# Fitting a nanobody to HybE

A tryptophan sits in a loop of HybE, the [NiFe]-hydrogenase assembly chaperone from Plasticicumulans sp., at a site it shares with helical and strand residues. The binder considered here is a nanobody of 120 residues. All structures and binding outcomes are predictions drawn from modelled interfaces, with nothing measured.

Target sequence: MNPAVPPCPPDPSAALEAALTAILDGPMRDVPILNPQLPVAAIGLRRLGPAWFGALLTPWFVNLVLVPDAAPAAAPGTAAEFDLPCGTLGFLHARYGELHVLCCSLLSPVPAVYDEAGARQFAAAALDAVLTPPAPPPRAALSRRELLCGRGARPHE

Starting nanobody: QVQLQESGGGLVQAGGSLRLSCAASGRTSIIDYLAWFRQTPGKEREFVAAIALDDGTELYADSVKGRLTISRGNAKNTVSLQMNVLKPDDTAVYYCAAFRISPTEFYDYWGQGTQVTVSS

Backbone model:
């Protein structure tokens, strides 16, 4: 077999955390909108097709993050869509350290009412919602949005 | 590039007032926050006040609440710091700062500073 197909990259959680910590300690160090209750943390990263998918928690945002196995040529700031079990979501290309990622903003900035536990719970709940089709309700109660999420994307099969 | 120019510093007696101004030029469309910091010799630079350019949200250090007010200036891409009931402890070099905070970019920009001296 031709070895040109690379093995699945390792979980990028530590690399993401290191890159965002460097940003926090550098250009974000003096930013006044930081929520000091919050750490830098990669949350719930798992395989989703040819990518790692999860959430990022920082003192200034909570984002969904997708780290494709193969770095695309698209420049940071370029938009892309990705089909998830709940439906199609829009992402922006970004670069965190050496990592080429796609991000979908959930909170920016993170309100001071969120402590670390609350922000982690929010991120975990958002991941669950995005990756789990909703249970089918009685047919008369289904919304158009719920139908689209339940019939949108599946993980790469 | 973003360039920042402070003005309005000077000498004032305790209890007096000053208005500082900061004008941003260059790639100003990328600025998300404008802020004031201050520094006394031998100490770390400390946050004073900031304003979000998208929704006008204002943030203040606890040490200045009620005495200092940040606001958008009359000209586009300017901010002011109204400083009332000044104390000798407010003596410092005041710096304007701008922050770019987007999913793709994280930059900080700093002015040259303007001296404020409050005499007893």
């Amino acid at each position: 077999m031709n070895p040109a197909v690379p093995p699945c990259p390792p979980d990028p959680s530590a690399a993401l955390e290191a890159a965002l910590t460097a940003i926090l300690d550098g250009p974000m160090r003096d930013v006044p909108i930081l929520n000091p209750q919050l750490p830098v943390a990669a949350i719930g990263l798992r395989r989703l097709g040819p990518a790692w998918f999860g959430a990022l928690l920082t003192p200034w945002f909570v984002n969904l993050v997708l780290v494709p196995d193969a770095a695309p040529a698209a420049a940071p700031g370029t938009a892309a869509e990705f089909d998830l079990p709940c439906g199609t979501l829009g992402f922006l290309h970004a670069r965190y350290g050496e990592l080429h990622v796609l991000c979908c903003s959930l909170l920016s900035p993170v309100p001071a009412v969120y402590d670390e536990a609350g922000a982690r719970q929010f991120a975990a709940a958002a991941l669950d919602a995005v990756l789990t089709p909703p249970a089918p309700p009685p047919r008369a109660a289904l919304s158009r949005r719920e139908l689209l999420c339940g019939r949108g994307a599946r993980p790469h099969e | 590039q973003v360039q920042l120019q402070e003005s309005g510093g000077g000498l004032v007696q305790a209890g007096g007032s000053l208005r500082l101004s900061c004008a941003a030029s260059g790639r100003t469309s990328i600025i998300d926050y404008l802020a004031w910091f201050r520094q006394t010799p031998g100490k770390e630079r400390e946050f004073v006040a900031a304003i979000a350019l998208d929704d006008g949200t204002e943030l203040y250090a606890d040490s200045v609440k009620g005495r200092l007010t940040i606001s958008r200036g009359n000209a586009k891409n300017t901010v002011s710091l109204q400083m009332n009931v000044l104390k000798p402890d407010d003596t410092a070099v005041y710096y304007c700062a701008a922050f770019r905070i987007s999913p793709t970019e994280f930059y900080d920009y700093w002015g040259q500073g303007t001296q404020v001296t409050v005499s007893s």

Numbering is sequential along each chain, without an antibody scheme. Target residues are marked as such; all others are the nanobody's.

At the start, CDR3 lays Phe106 against target Trp60 and Ile101 against target Met28, Val31 and Ile33, while framework and CDR2 residues meet target Asp30 and Pro32. Each mutant is built on and compared with the reference, the best design so far.

## Mutant 1

With p.Ala52Lys, p.Phe99Leu and p.Ile101Phe, predicted binding is improved. Lys52 in CDR2, like the alanine, makes no steady contact. In CDR3, position 99 trades target Asp30, Val31 and Pro32 for Met28. Phe101 keeps target Met28 and Ile33, leaves Val31 and adds Leu24, Leu34 and Trp60. The pose shifts, and framework Glu44 gains a salt bridge with target Arg29.

A broad ring plausibly suits this hydrophobic patch, although no change is tested alone. All three carry forward into the new reference.

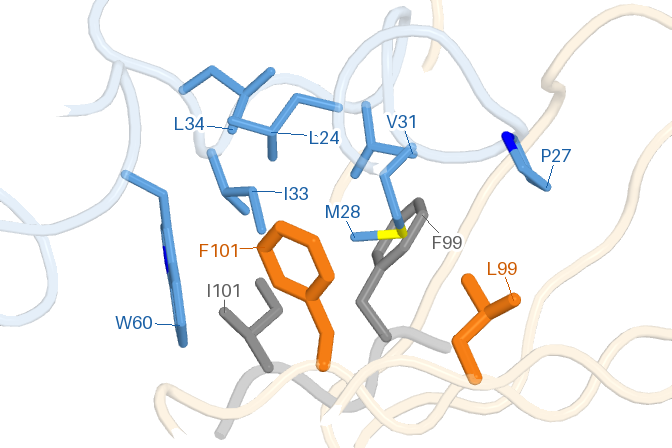
p.Ile101Phe and p.Phe99Leu, with old side chains gray, new ones orange, and target residues including Leu24, Met28 and Trp60 blue. The close-ups each come from a single predicted structure, whose polar contacts are dashed; the text goes by what most predictions agree on, which may be fewer bonds.

## Mutant 2

The pair p.Tyr33Met and p.Thr104Ala sharply reduces predicted binding, and no reliable pose emerges. Tyr33 in CDR1 ordinarily touches target Met28 and Ile33. Thr104 in CDR3 lies along target strand residues Leu92, His93 and Ala94, with a backbone hydrogen bond to Arg95. Losing either the ring or the threonine's bulk could loosen the fit.

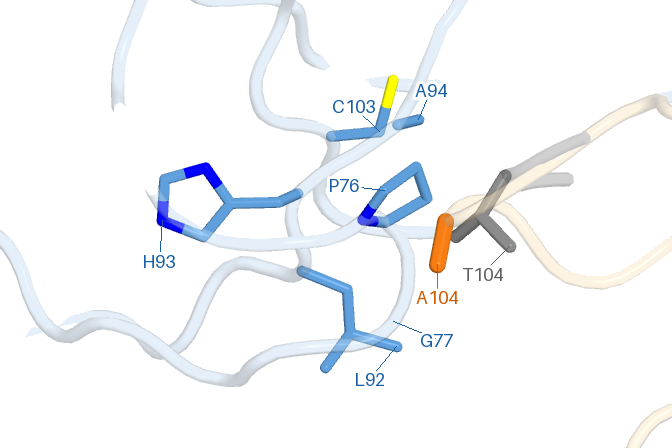
p.Thr104Ala beside target Leu92, His93 and Ala94.

## Mutant 3

Combining p.Phe101Ser and p.Asp108Gly greatly reduces predicted binding. The complex cannot be modelled with confidence. Serine is small and polar, probably a poor cover for the hydrophobic patch under Phe101, while glycine removes the CDR3 side chain resting on target Pro27.

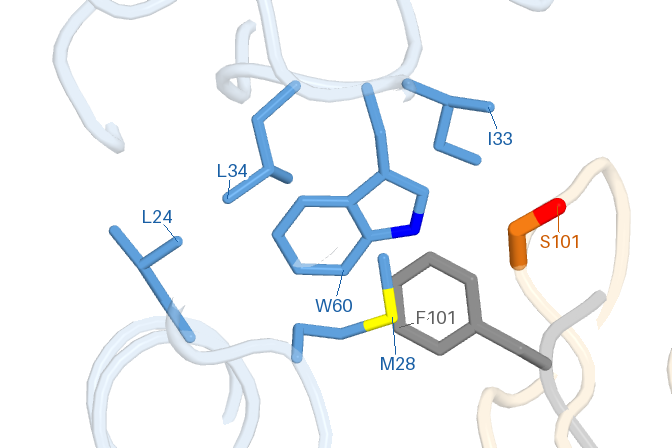
p.Phe101Ser with target Leu24, Met28, Ile33, Leu34 and Trp60.

## Mutant 4

After p.Tyr33Leu, p.Leu59Trp and p.Pro103His, predicted binding is much reduced, leaving the pose uncertain. In the reference, Tyr33 and the CDR2 residue Leu59 flank target Ile33, while Pro103 touches target Trp60 and hydrogen-bonds through its backbone to target Tyr96. With all three CDRs altered, the cause cannot be localized.

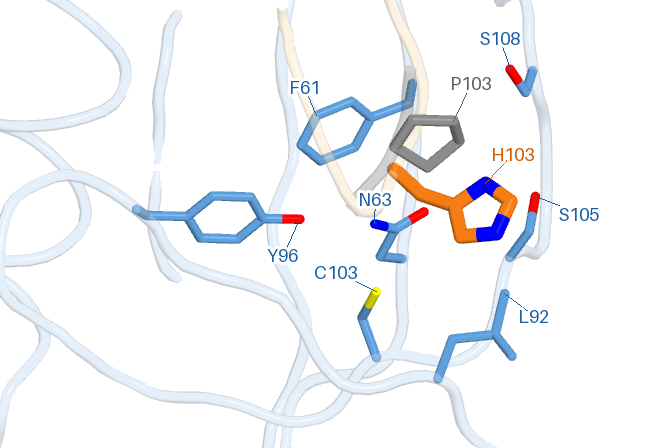
p.Pro103His among target Phe61, Asn63 and Tyr96.

## Mutant 5

Here p.Leu99Arg and p.Pro103Ile reduce predicted binding severely. No dependable arrangement is found. Arginine puts a charge where leucine meets the nonpolar target Met28, and isoleucine removes the backbone restraint of proline beside target Trp60. Either could contribute.

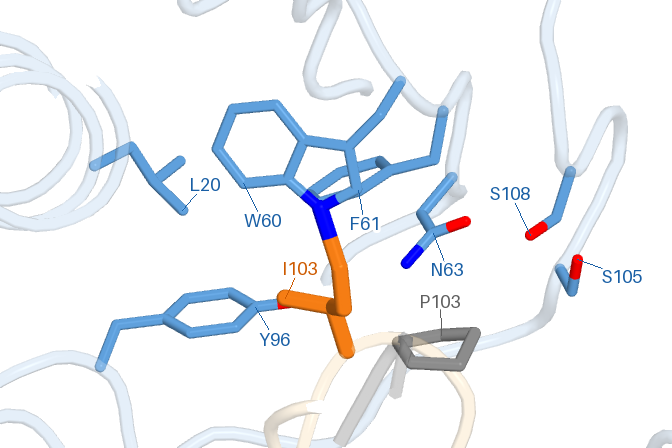
p.Pro103Ile near target Trp60, Phe61 and Tyr96.

## Mutant 6

For p.Ser102Thr with p.Pro103Gly, predicted binding is strongly reduced and the placement is unresolved. Ser102 only grazes target Trp60, and threonine adds just a methyl group. Glycine exchanges the most constrained backbone for the most flexible, which may make CDR3 costlier to order against the target.

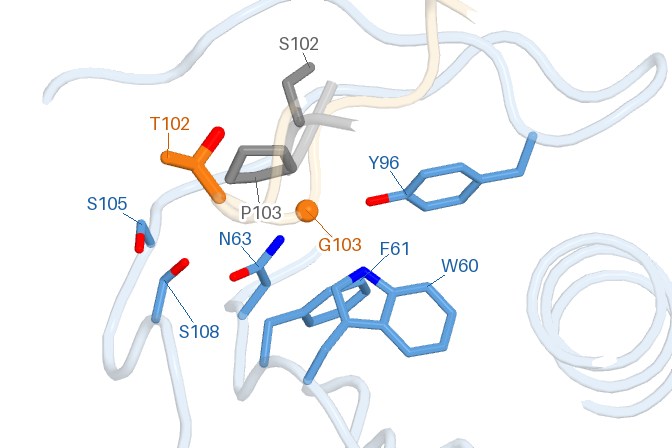
p.Pro103Gly and p.Ser102Thr near target Trp60, Asn63 and Tyr96.

## Mutant 7

The changes p.Ser102Glu, p.Pro103Ile and p.Thr104Trp leave predicted binding about unchanged. The pose shifts: Glu102 hydrogen-bonds to target Ser108 and, through its backbone, to Asn63. Ile103 meets target Leu92, and Trp104 merely brushes target Arg95, which now forms a salt bridge with Asp108.

The old backbone bonds at 103 and 104 disappear, and Phe106 leaves target Trp60. New polar contacts seem to offset these losses, so Pro103 is replaceable in some settings. The reference stays.

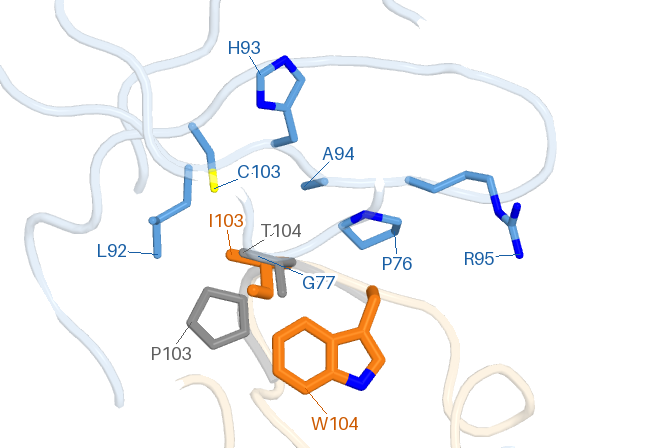
p.Pro103Ile and p.Thr104Trp by target Leu92, Ala94 and Arg95.

## Mutant 8

Introducing p.Pro103Trp and p.Glu105Tyr reduces predicted binding by a wide margin. In a shifted pose, position 103 leaves target Trp60 and Tyr96 for Val31 and Ile33, and position 105 moves from target Pro76 to Leu92 and Ala94. Both Leu99 and Phe101 lose target Met28. The new rings find nonpolar partners, apparently at the expense of a better fit.

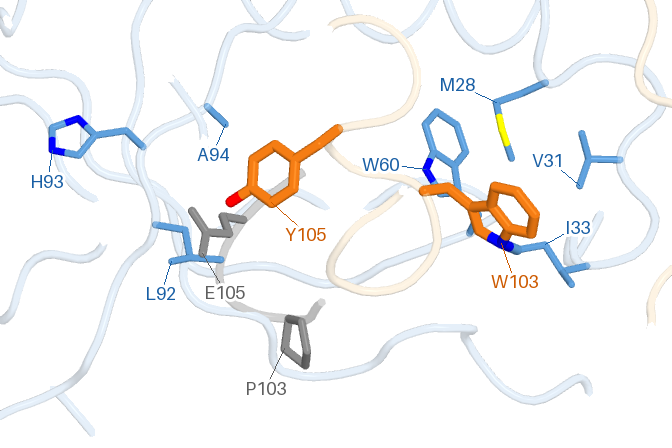
p.Pro103Trp and p.Glu105Tyr near target Val31, Ile33 and Leu92, with the old binder laid onto the new pose.

## Mutant 9

Predicted binding with p.Pro103Asn and p.Phe106Trp is heavily reduced, and the model settles on no trustworthy pose. Phe106 normally fits against target Ile23, Trp60 and Tyr96. A larger indole may crowd that space, but the loss of proline's ring could also be responsible.

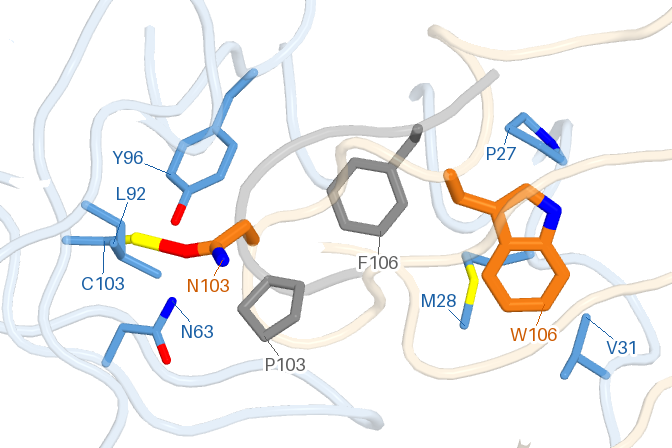
p.Pro103Asn and p.Phe106Trp with target Met28, Asn63 and Tyr96.

## Mutant 10

Together, p.Phe101Tyr, p.Ser102Met and p.Phe106Tyr reduce predicted binding steeply. The docking is uncertain. Both phenylalanines contact target Trp60 in largely hydrophobic surroundings, where an added hydroxyl might shed water without finding a hydrogen-bond partner. Methionine also adds bulk beside that tryptophan.

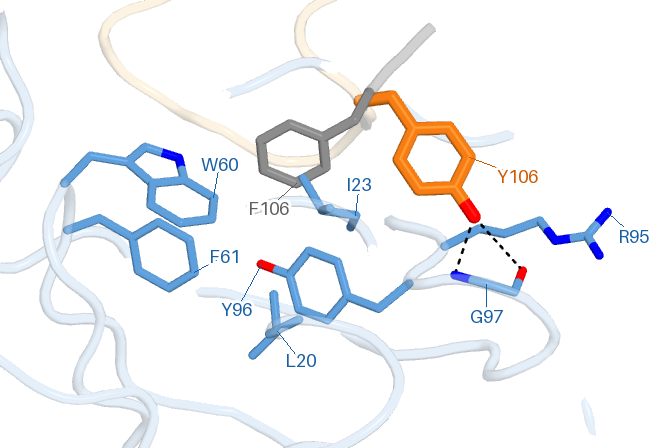
p.Phe106Tyr among target Leu20, Ile23, Trp60 and Tyr96.

## Mutant 11

With p.Leu99Ala, p.Phe101Pro and p.Ser102Gly, predicted binding is far reduced, and no credible complex results. All three side chains shrink, withdrawing material from target Met28 and Trp60. Proline and glycine probably reshape CDR3 as well.

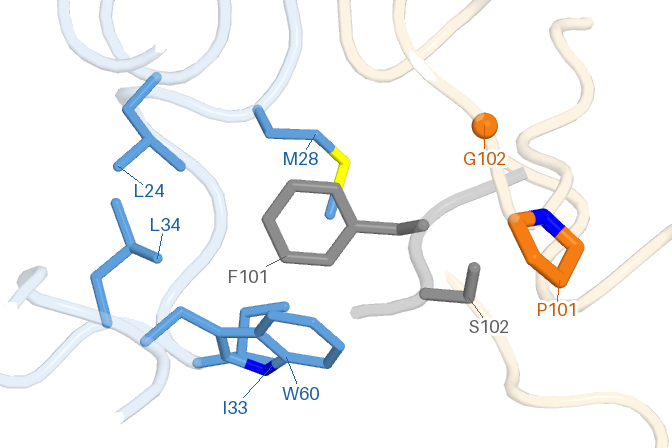
p.Phe101Pro and p.Ser102Gly near target Met28, Ile33 and Trp60, with the mutant laid onto the earlier design's pose.

## Mutant 12

The combination of p.Lys52Asp and p.Thr104Val greatly reduces predicted binding and gives no secure placement. Aspartate reverses a charge that has no steady target partner. Valine keeps threonine's shape beside the target strand but lacks its hydroxyl. The known contacts do not explain so large an effect.

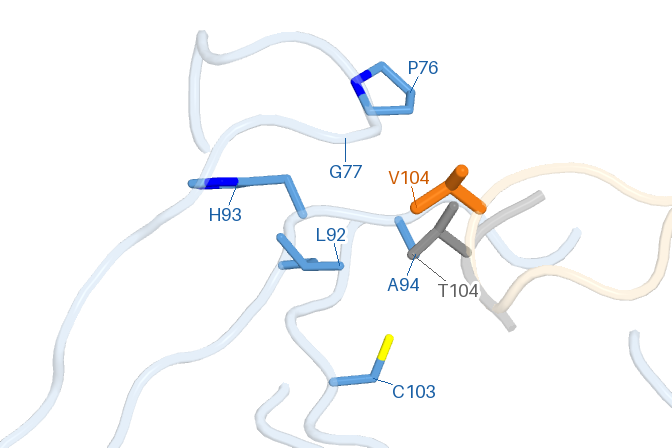
p.Thr104Val beside target Pro76, Leu92 and Ala94.

## Mutant 13

On making p.Thr104Ile and p.Asp108Gln, predicted binding is essentially unchanged. Ile104 loses target His93 but keeps Leu92, Ala94 and the backbone bond to Arg95. Position 108 moves from target Pro27 to Met28, and Pro103 gains target Phe61. The hydroxyl at 104 thus appears dispensable in this setting. Neither change is kept.

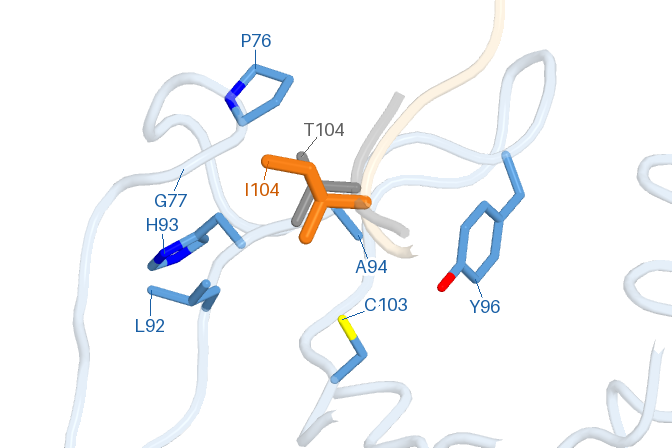
p.Thr104Ile beside target Leu92, His93 and Ala94.

## Mutant 14

With p.Gly56Asp and p.Tyr107Ala, predicted binding is greatly improved. Position 56 in CDR2 has no steady contact before or after. Tyr107 in CDR3 has none either, and alanine only skims target Met28.

The gains lie elsewhere: Glu105 forms a salt bridge with target Arg95, Phe106 reaches target Leu20, and Pro103 meets target Ser108. Removing a bulky neighbour may let CDR3 settle more closely, though Asp56 could contribute too. Both changes enter the reference.

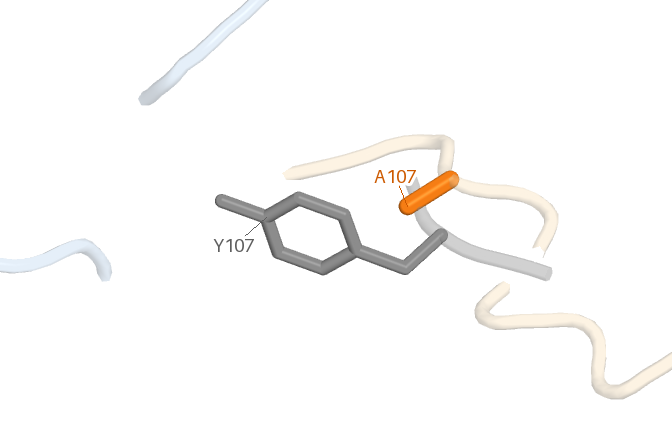
p.Tyr107Ala, with no target residue close enough to be drawn.

## Mutant 15

The pairing of p.Lys52Ala and p.Thr104Val reduces predicted binding. Position 52 still lacks a steady partner. Val104 exchanges target His93 for Pro76 while keeping Leu92, Ala94 and the backbone bond to Arg95. This small rearrangement offers little explanation, and an indirect role for Lys52 remains possible.

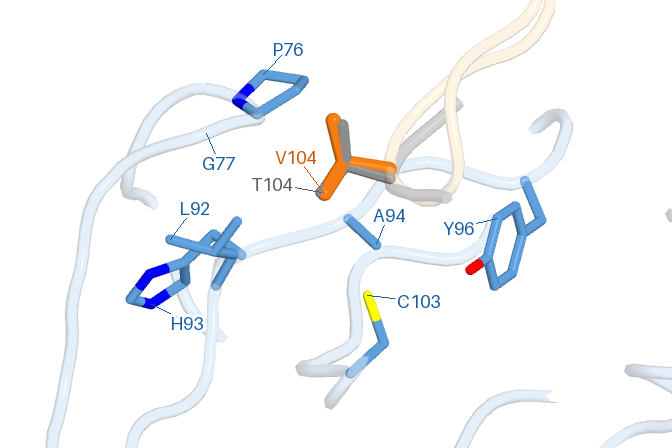
p.Thr104Val with target Pro76, His93 and Ala94.

## Mutant 16

Under p.Glu58Thr, p.Phe101Ile and p.Thr104Val, predicted binding is sharply reduced. Position 58 in CDR2 stays without steady contact, and Val104 again loses target His93. Ile101 retains target Ile33 and Trp60 but gives up Met28 and Leu34, while Phe106 trades target Leu20 and Leu24 for Met28. This suggests that isoleucine covers the patch less fully than a ring, although its effect is not isolated.

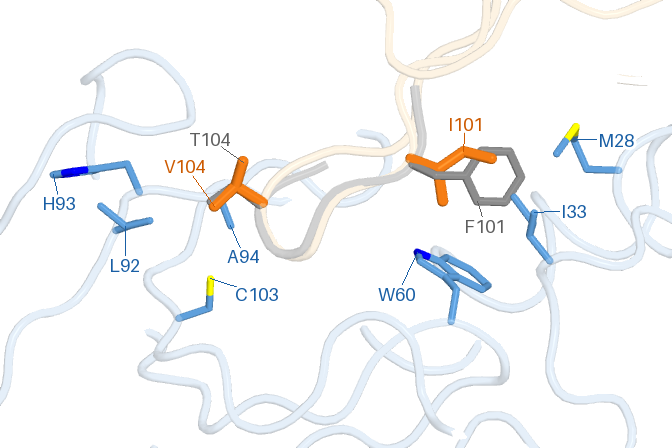
p.Thr104Val and p.Phe101Ile with target Met28, Ile33, Trp60 and Leu92.

## Mutant 17

Following p.Leu59Ile and p.Ser102Trp, predicted binding is much reduced, with no convincing pose. Isoleucine moves the branch point of the side chain resting on target Pro32. Tryptophan may be too bulky where serine lightly touches target Trp60 and Phe61.

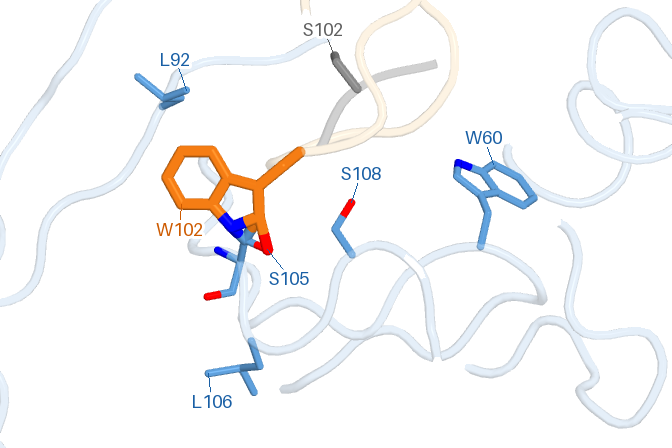
p.Ser102Trp near target Trp60, Ser105 and Ser108.

## Mutant 18

The changes p.Leu59Met and p.Tyr109Asp strongly reduce predicted binding, and the binder's position is undetermined. Methionine is a more flexible partner than leucine for target Pro32. Tyr109 has no steady target contact, so any harm from aspartate may be indirect, perhaps through the base of CDR3.

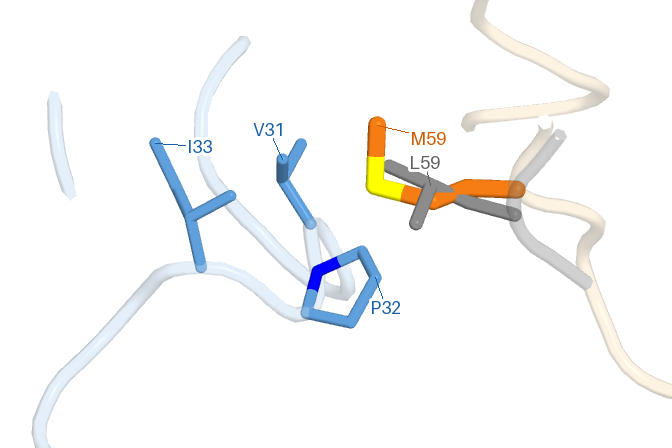
p.Leu59Met beside target Val31, Pro32 and Ile33.

## What the target asks of a binder

Mutant 14 is the best design overall, carrying p.Ala52Lys, p.Gly56Asp, p.Phe99Leu, p.Ile101Phe and p.Tyr107Ala. Its predicted binding is greatly improved over the start, and its interface is modelled with confidence.

Final nanobody: QVQLQESGGGLVQAGGSLRLSCAASGRTSIIDYLAWFRQTPGKEREFVAAIKLDDDTELYADSVKGRLTISRGNAKNTVSLQMNVLKPDDTAVYYCAALRFSPTEFADYWGQGTQVTVSS

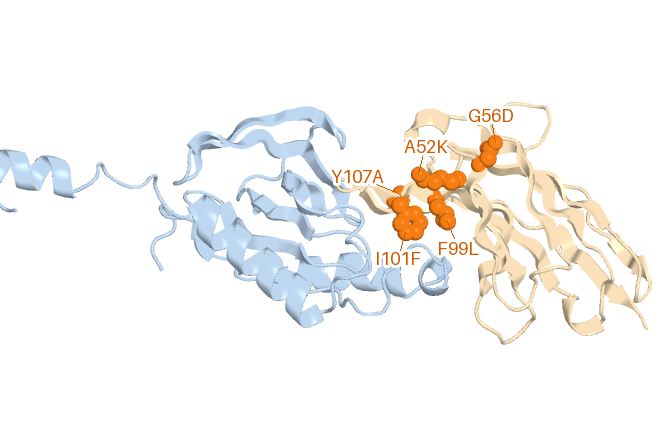
The final complex, with the target pale blue, the binder pale orange, and side chains differing from the start as orange spheres.

The predictions favor two phenylalanines around target Trp60: Phe101 toward target Met28, Ile33 and Leu34, and Phe106 toward target Leu20, Ile23, Leu24 and Phe61. Between them, Pro103 hydrogen-bonds through its backbone to target Asn63 and Tyr96, and Thr104 to the backbone of target Arg95. Position 104 takes isoleucine in one setting without evident cost.

Around this core, the favored design covers the target's Val31 to Ile33 loop with Tyr33, Phe47 and Leu59, and target Pro27 with Phe37 and Trp110. Acidic Glu44 and Glu105 pair with target Arg29 and Arg95, respectively, and position 107 is small.

Because changes always come in groups, the cautions are inferences. The predictions argue against shrinking Phe101, adding hydroxyls to the two core rings, enlarging Phe106, or replacing Leu59. They also favor keeping Pro103, whose loss is tolerated only when the loop finds a different set of contacts.